# A three-helix minibinder on a cyanobacterial TPR protein

The starting design is a 76-residue minibinder whose three helices lie against a helical, TPR repeat-containing protein from Cyanophyceae.

Target sequence: MQLKLYHDAIACYPKALTVAQELLQEATSHLSNSEAIHIYVLSCQNLANCHLAVGEVMKAETCLLKAQSSASGMMGASKLPMEFRTQAYYAFHTTFQDLVRFYQAINRQDALGEIIMQSKEQALKFFGQGEEALSSN

Starting design: MQTLMQKFQVISMKYLDALEEMVENGGGDDPEAFDEILEENSAEMPVVFKELLRAFNGDDDDSVDSFDRLLDLRRR

Co-folded model of the target and the binder:
């Protein structure tokens, strides 16, 4: 069961990522479907897992970092409604966990420490900006 | 909304702070310690986030249902 599911997933994951990217762009342009970032992050994680299964560690890292960069950019985009930015923060938190597990699993302690420090800084900035936005009216 | 956002911040920062402390104390290569922190985060974060979704959308149970489906897909 899981082996067959894995092979089916490899065949479909690049197409799923393309669809997720289109949904995310459409969501930010129309300010609808604020949950699209979660689908994008999930698609990136699934592709990274496929890369890991065939030993392509650097490609997996690239997928996970791309997911975090997209979530981080969206959560920091002051032009987006707070609902969108909060959805993006949850997705960012998810990509942080993915990277922590990834760097711990490949024993990259330098990268592990760095991603924790950077993610804490970005989180504090997000919550500081959110506090100002909510109280400025 | 401000109270829910503060609760979300407290819970979210708790896990970031816990991971930071563990790595600073030399525990960064202990997978069981990492799994314990991440398991607790996986239990708490969705609960407060669904409260936020209800506050943002008011009449949209579909948003919470969609998020629950996402959690199921991710756990696989």
């Amino acid at each position: 069961m899981q082996l067959k599911l894995y092979h089916d997933a490899i065949a479909c994951y690049p197409k799923a990522l393309t669809v997720a990217q289109e949904l995310l762009q459409e969501a930010t342009s129309h300010l609808s479907n604020s949950e699209a970032i979660h689908i994008y992050v999930l698609s990136c994680q699934n592709l990274a897992n496929c890369h890991l299964a065939v030993g392509e560690v650097m490609k997996a890292e690239t997928c996970l970092l791309k997911a975090q960069s997209s979530a981080s950019g969206m959560m920091g985009a002051s032009k987006l409604p707070m609902e969108f930015r909060t959805q993006a923060y949850y997705a960012f938190h998810t990509t942080f966990q993915d990277l922590v597990r990834f760097y711990q699993a490949i024993n990259r302690q330098d990268a592990l420490g760095e991603i924790i420090m950077q993610s804490k800084e970005q989180a504090l900035k997000f919550f500081g900006q959110g506090e100002e936005a909510l109280s400025s009216n | 909304m401000q109270t829910l956002m503060q609760k979300f911040q407290v819970i979210s920062m708790k896990y970031l702070d816990a991971l930071e402390e563990m790595v600073e104390n030399g525990g960064g290569d202990d997978p069981e310690a990492f799994d314990e922190i991440l398991e607790e985060n996986s239990a708490e974060m969705p609960v407060v986030f669904k409260e936020l979704l209800r506050a943002f959308n008011g009449d949209d149970d579909d948003s919470v249902d969609s998020f629950d489906r996402l959690l199921d897909l991710r756990r696989r």

Binder helix 1 runs along the target's Y89, F96, K120 and F127. Helix 2 follows the target's surface from Q104 past H93 and Y90 to M82, and helix 3 reaches H38, L42 and D98. Every structure here, and every gain, loss or tie, is computed rather than measured. Each candidate carries several substitutions in the binder and is compared with the current lead, initially the starting design.

## Helices 1 and 2 around the target's Y89, Y90 and H93

The first candidate changes F to M at position 8, D to P at 35, N to Y at 41 and R to K at 74, and is predicted to be a worse binder. In helix 1, M8 keeps the target's Y89 and F127 but misses T86 and Y90, which the ring reached. Y41 trades a hydrogen bond to the target's H93 for wider packing, while P35 and K74 give up salt bridges to its R101 and D98.

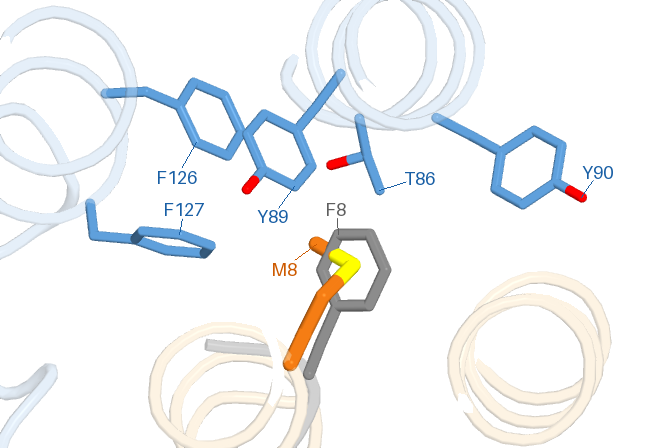
F to M at binder position 8 near target T86, Y89, Y90 and F127, with the old side chain gray, the new one orange and target residues blue. Dashes in these pictures mark polar contacts in a single prediction; some don't hold up in repeat predictions, and the text doesn't count them.

Applied to the current lead, L to A at position 19, L to V at 38, N to D at 41 and F to R at 49 disfavor predicted binding. In helix 2, F49 covered the target's T86, Q87 and Y90; arginine hydrogen-bonds to Q87 but leaves T86, and the shorter V38 loses the target's R101. Thinner nonpolar packing is a plausible cause.

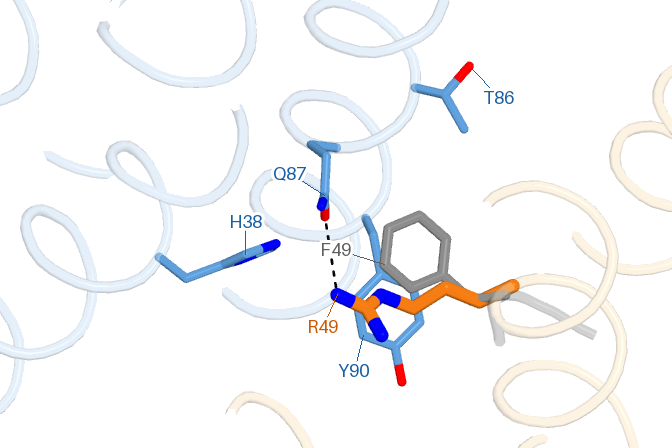
F to R at position 49, with target T86, Q87 and Y90.

With S to A at position 12 and F to L at 49, the modelled interaction suffers. A12 still rests against the target's Y89 and F127 but cannot make serine's hydrogen bonds to Y89 and H93. L49 falls short of the target's Q87. Either loss could be responsible.

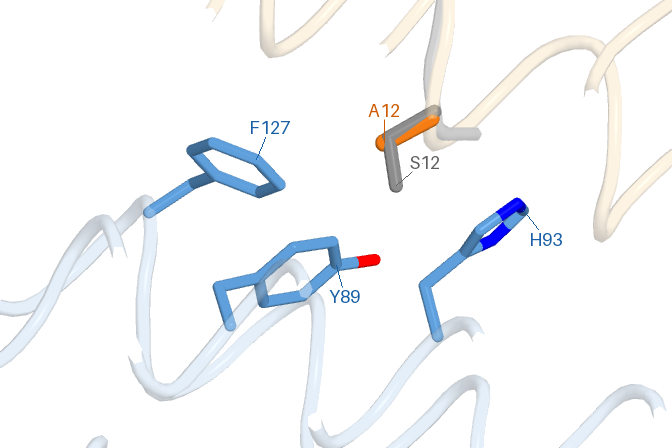
S to A at position 12, with target Y89, H93 and F127.

Carrying Q to E at position 2 and L to Y at 16, the binder is expected to attach about as firmly as before, and the lead stays. E2 keeps the contact with the target's L134. Where L16 met only F96, tyrosine also reaches S119, K120 and A123 and hydrogen-bonds to H93, but the binder's S12 loses its own bond to that histidine.

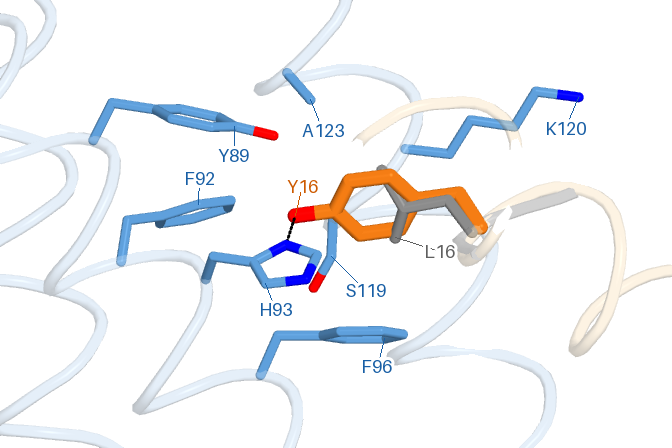
L to Y at position 16, with target H93, F96, S119, K120 and A123.

The effect of L to V at position 16, L to E at 19 and L to V at 53 is a large predicted drop, with no reliable placement of the binder. In the lead, L16 and L19 both lie against the target's F96, so shortening one and charging the other may spoil a nonpolar patch. L53, in helix 2, only grazed the target's Q87.

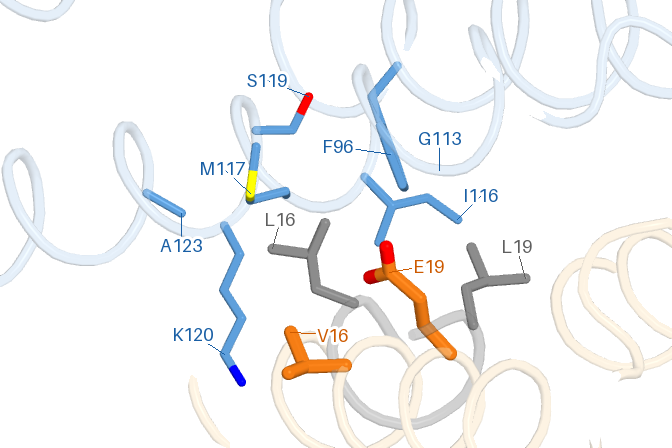
L to V at position 16 and L to E at 19, laid onto the lead's pose near target F96 and I116.

Next come S to M at position 12, L to I at 16, F to I at 34 and D to G at 35: probably a worse binder. M12 exchanges serine's hydrogen bonds for packing against the target's Y89, F92 and H93, and I16 retains F96. In helix 2, I34 largely withdraws from the target's V100, Q104 and L112, and G35 drops the R101 salt bridge.

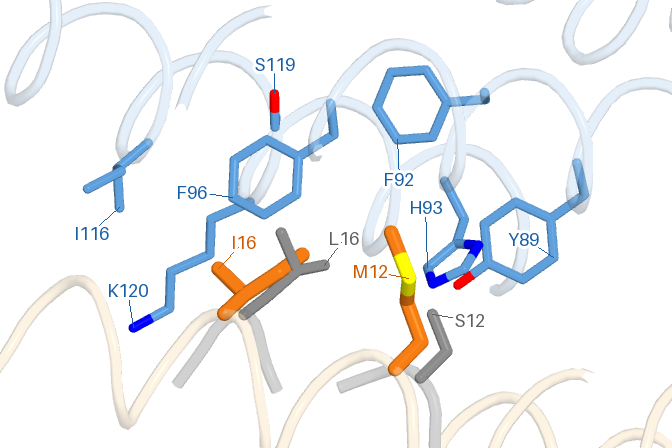
L to I at position 16 and S to M at 12, with target Y89, F92, H93 and F96.

Introducing T to E at position 3, Q to K at 9, S to G at 12 and D to Q at 35 disfavors binding in the model. K9 gains a salt bridge to the target's E131, but G12 hardly reaches Y89 and Q35 loses R101. Glycine may also destabilize helix 1. Position 3 stays clear of the target.

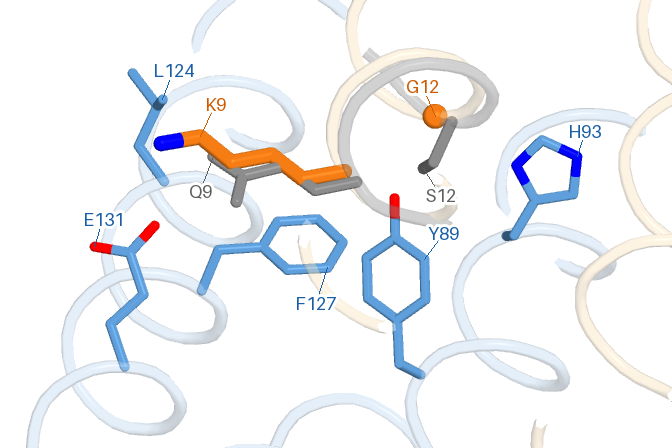
S to G at position 12 and Q to K at 9, with target Y89, F127 and E131.

With S to D at position 12, F to L at 49, L to Q at 53 and N to E at 57, the predicted interaction suffers badly, and no dependable complex emerges. Aspartate would put a charge between the target's Y89 and F127, probably a costly place for one, though the helix 2 substitutions may share the blame.

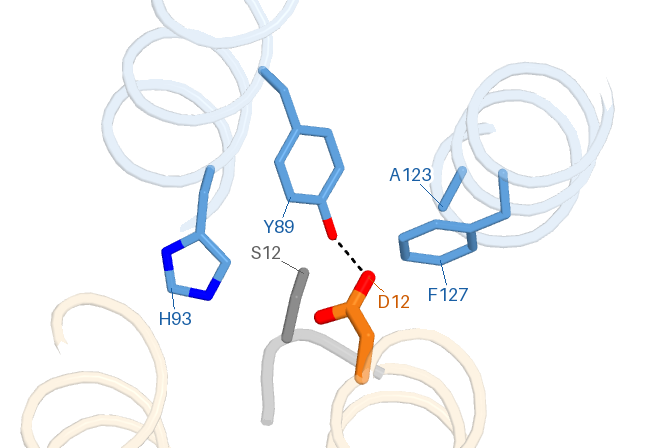
S to D at position 12, with target Y89, H93 and F127.

## The flanks of the interface, from the target's E35 to L134

Carrying Q to D at position 9, L to H at 53 and F to L at 67, the binder is predicted to attach far less firmly. In helix 3, F67 lay against the target's Y90; leucine meets E35 instead. H53 adds hydrogen bonds to the target's E35 and Q87, which evidently do not compensate. D9 still touches F127 but brings a negative charge near the target's E131.

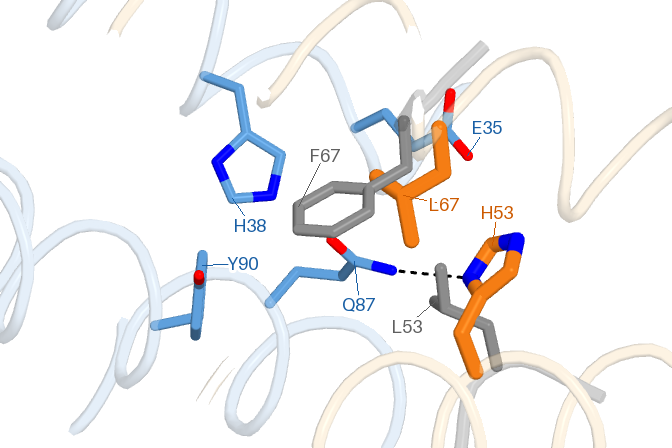
F to L at position 67 and L to H at 53, with target E35, Q87 and Y90.

The computed effect of G to D at position 28, F to W at 34, M to R at 45 and F to M at 49 is reduced engagement. In the loop after helix 1, D28 loses glycine's backbone hydrogen bond to the target's Q109. W34 and M49 keep their partners, and R45 adds hydrogen bonds to the target's T94 and the backbone of Y90, though its charge may sit poorly against the Y90 and H93 rings.

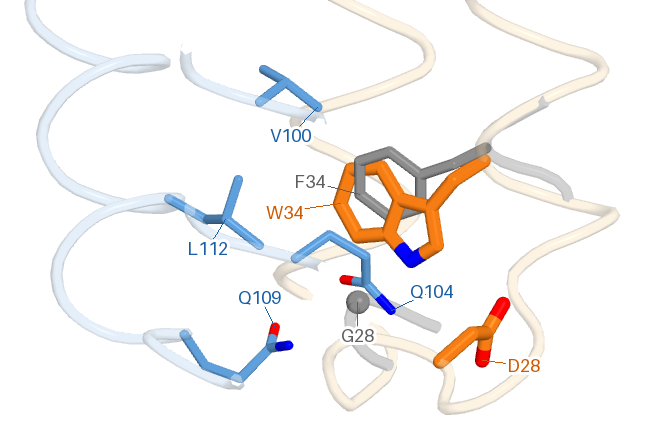
F to W at position 34 and G to D at 28, with target V100, Q104, Q109 and L112.

Changing Q to L at position 2, Q to K at 9 and G to Q at 27 gives a probably better binder, which becomes the current lead. Near the start of helix 1, L2 offers the target's L134 a nonpolar partner and also reaches E131. K9 lies along F127 and pairs with E131, while Q27 remains off the interface. The same lysine appeared in an earlier losing candidate, so it guarantees nothing alone.

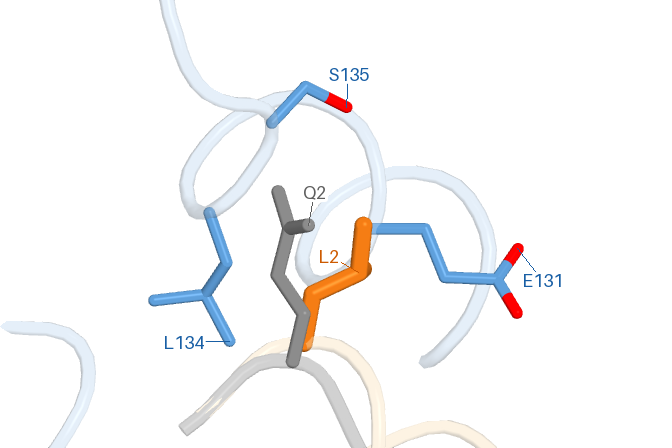
Q to L at position 2, with target E131, L134 and S135.

Applied to this lead, F to Y at position 8, L to F at 53 and L to M at 70 strongly disfavor predicted binding. Y8 keeps the target's Y89 and F127 and adds T86, F53 settles against Q87, and M70 stays on H38. These contacts do not explain the drop.

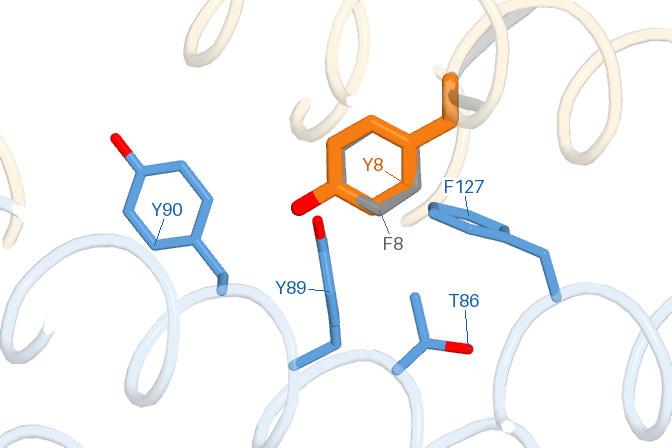
F to Y at position 8, with target T86, Y89, Y90 and F127.

## The central face and helix 3

With Y to M at position 15 and P to K at 31, the modelled interaction benefits, and both are carried forward. Flexible M15, in helix 1, keeps tyrosine's contacts with the target's H93 and F96 and extends to Q97, to which the binder's N41 now hydrogen-bonds. K31, early in helix 2, has less contact with the target's Q104 than proline did, so the better fit around Q97 is the more visible explanation.

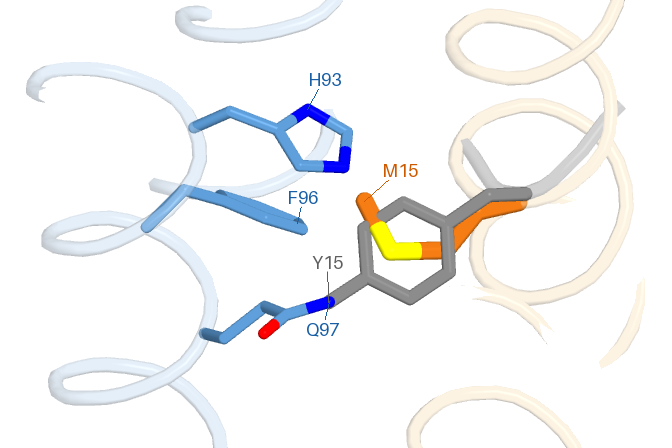
Y to M at position 15, with target H93, F96 and Q97.

Carrying S to A at position 12, L to M at 38, N to H at 57 and S to R at 66, the binder is expected to attach more firmly, and this candidate takes over as lead. M38 adds the target's V100 to Q97 and R101, H57 leans against E83 while keeping its hydrogen bond, and R66 gives helix 3 a salt bridge to E35. A12 again sheds serine's hydrogen bonds, so they appear dispensable here, and the earlier loss with alanine may owe more to the accompanying L49.

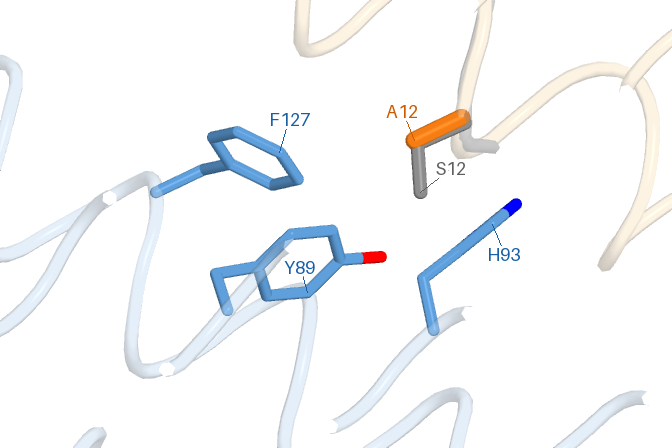
S to A at position 12, with target Y89, H93 and F127.

The predicted effect of F to Y at position 8, K to R at 9 and L to Q at 53 is weaker engagement. R9 preserves the salt bridge to the target's E131, but both Y8 and the binder's M45 lose Y90. Q53, like leucine, only skims the target, so any cost there may lie within the binder's own fold.

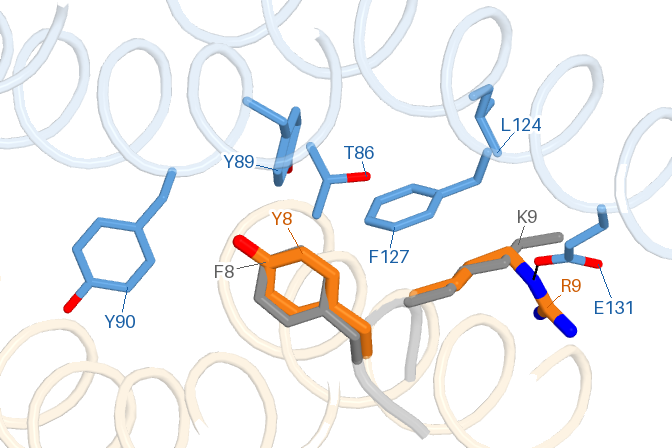
F to Y at position 8 and K to R at 9, with target Y89, Y90, F127 and E131.

Another candidate changes D to G at position 17, F to L at 49, F to L at 56 and R to E at 74, and is probably a worse binder. G17 and E74 forfeit salt bridges to the target's K120 and D98, the latter replaced by like charges. Both leucines fall short of the target's T86, which the larger rings covered.

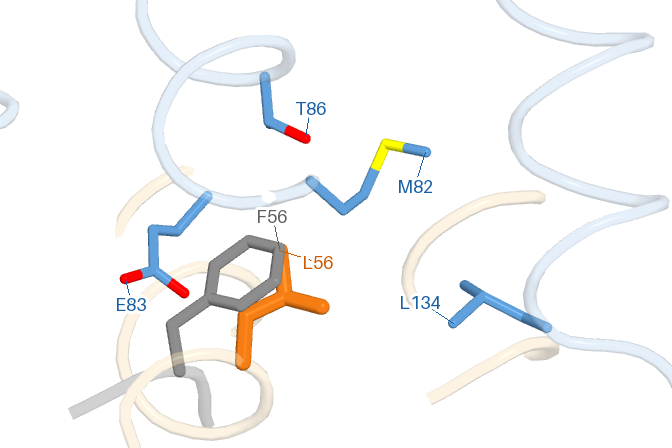
F to L at position 56, with target M82, E83 and T86.

Applied to the current lead, L to F at position 2, E to D at 20, M to K at 45 and L to I at 70 sharply disfavor computed binding. F2 and D20 keep their partners, and I70 reaches the target's E35 and I39 as well as H38. K45 hydrogen-bonds to H93 but, like arginine earlier, places a charge against the target's rings. That is a suspect, though the contacts hardly account for so large a loss.

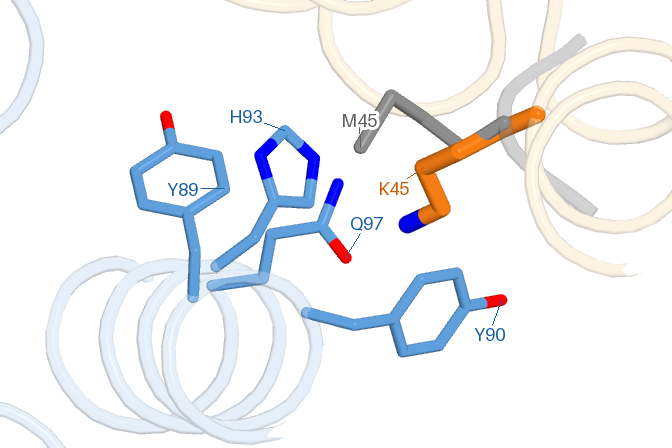
M to K at position 45, with target Y89, Y90, H93 and Q97.

With F to G at position 8, D to N at 17, F to Y at 49 and L to V at 53, the predicted interaction suffers greatly. Glycine removes the ring that sat among the target's Y89, Y90 and F127, probably leaving a cavity. N17 reduces the K120 salt bridge to a hydrogen bond. Y49 keeps its packing and adds a hydrogen bond to Q87, while V53 remains peripheral.

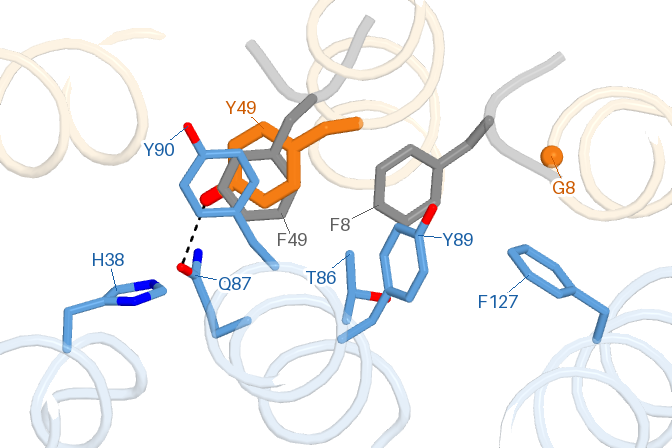
F to Y at position 49 and F to G at 8, with target Q87, Y89, Y90 and F127.

Carrying E to W at position 20, G to N at 28 and R to Y at 74, the binder is expected to attach about as firmly, so the lead is unchanged. W20 trades its salt bridge for packing along the target's I116, M117 and K120. Y74 likewise gives up D98 but gains V41 and a hydrogen bond to H38, and N28 keeps a backbone bond to Q104. Broader packing may offset the lost charge pairs.

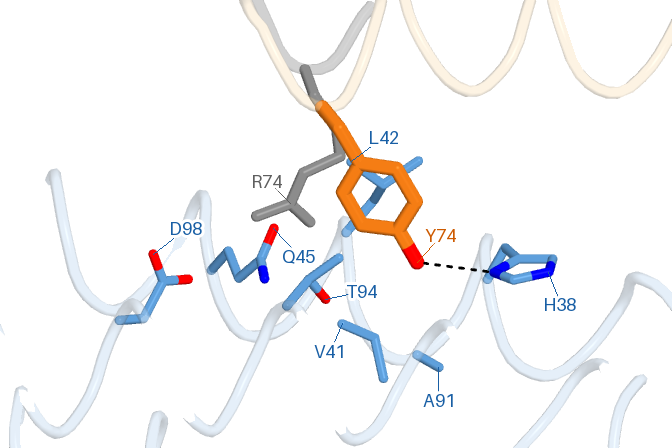
R to Y at position 74, with target H38, V41, L42, Q45, T94 and D98.

## What this target wants from a binder

The best design carries L2, K9, A12, M15, Q27, K31, M38, H57 and R66. It is predicted to bind far better than the starting design, with a confidently modelled interface.

Final design: MLTLMQKFKVIAMKMLDALEEMVENGQGDDKEAFDEIMEENSAEMPVVFKELLRAFHGDDDDSVDRFDRLLDLRRR

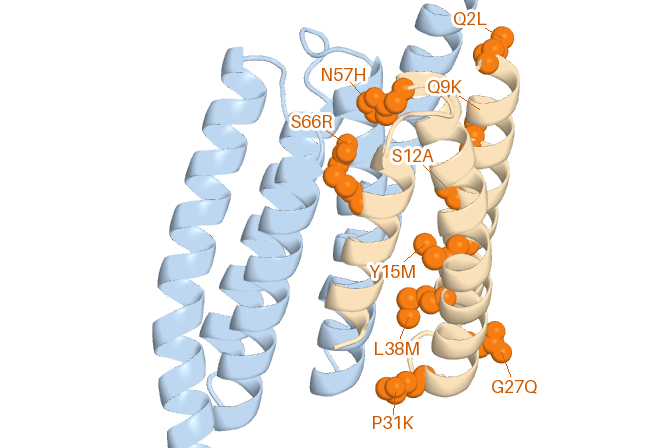
The final complex, with the target pale blue, the binder pale orange and side chains that differ from the start as orange spheres.

Because substitutions always came in groups, each positional preference is an inference. The predictions favor a nonpolar center: phenylalanine at binder positions 8, 34, 49, 56 and 67, alanine or serine at 12, methionine at 15, 38 and 45, and leucine at 16 and 19 against the target's F96, with tyrosine tolerated at 16. Leucine at 2 suits the target's L134.

Around that center they favor complementary charges: binder K9 with target E131, D17 and E20 with K120, R66 with E35, and R74 with D98. Large aromatics at 20 and 74 appear to be workable alternatives.

They argue against shrinking the aromatic anchors, adding a hydroxyl at 8, putting glycine in helix 1, or placing charges at 12, 19, 45 or 49. Leucine at 53 is also worth keeping: it scarcely meets the target, yet every candidate that replaces it is predicted to bind worse.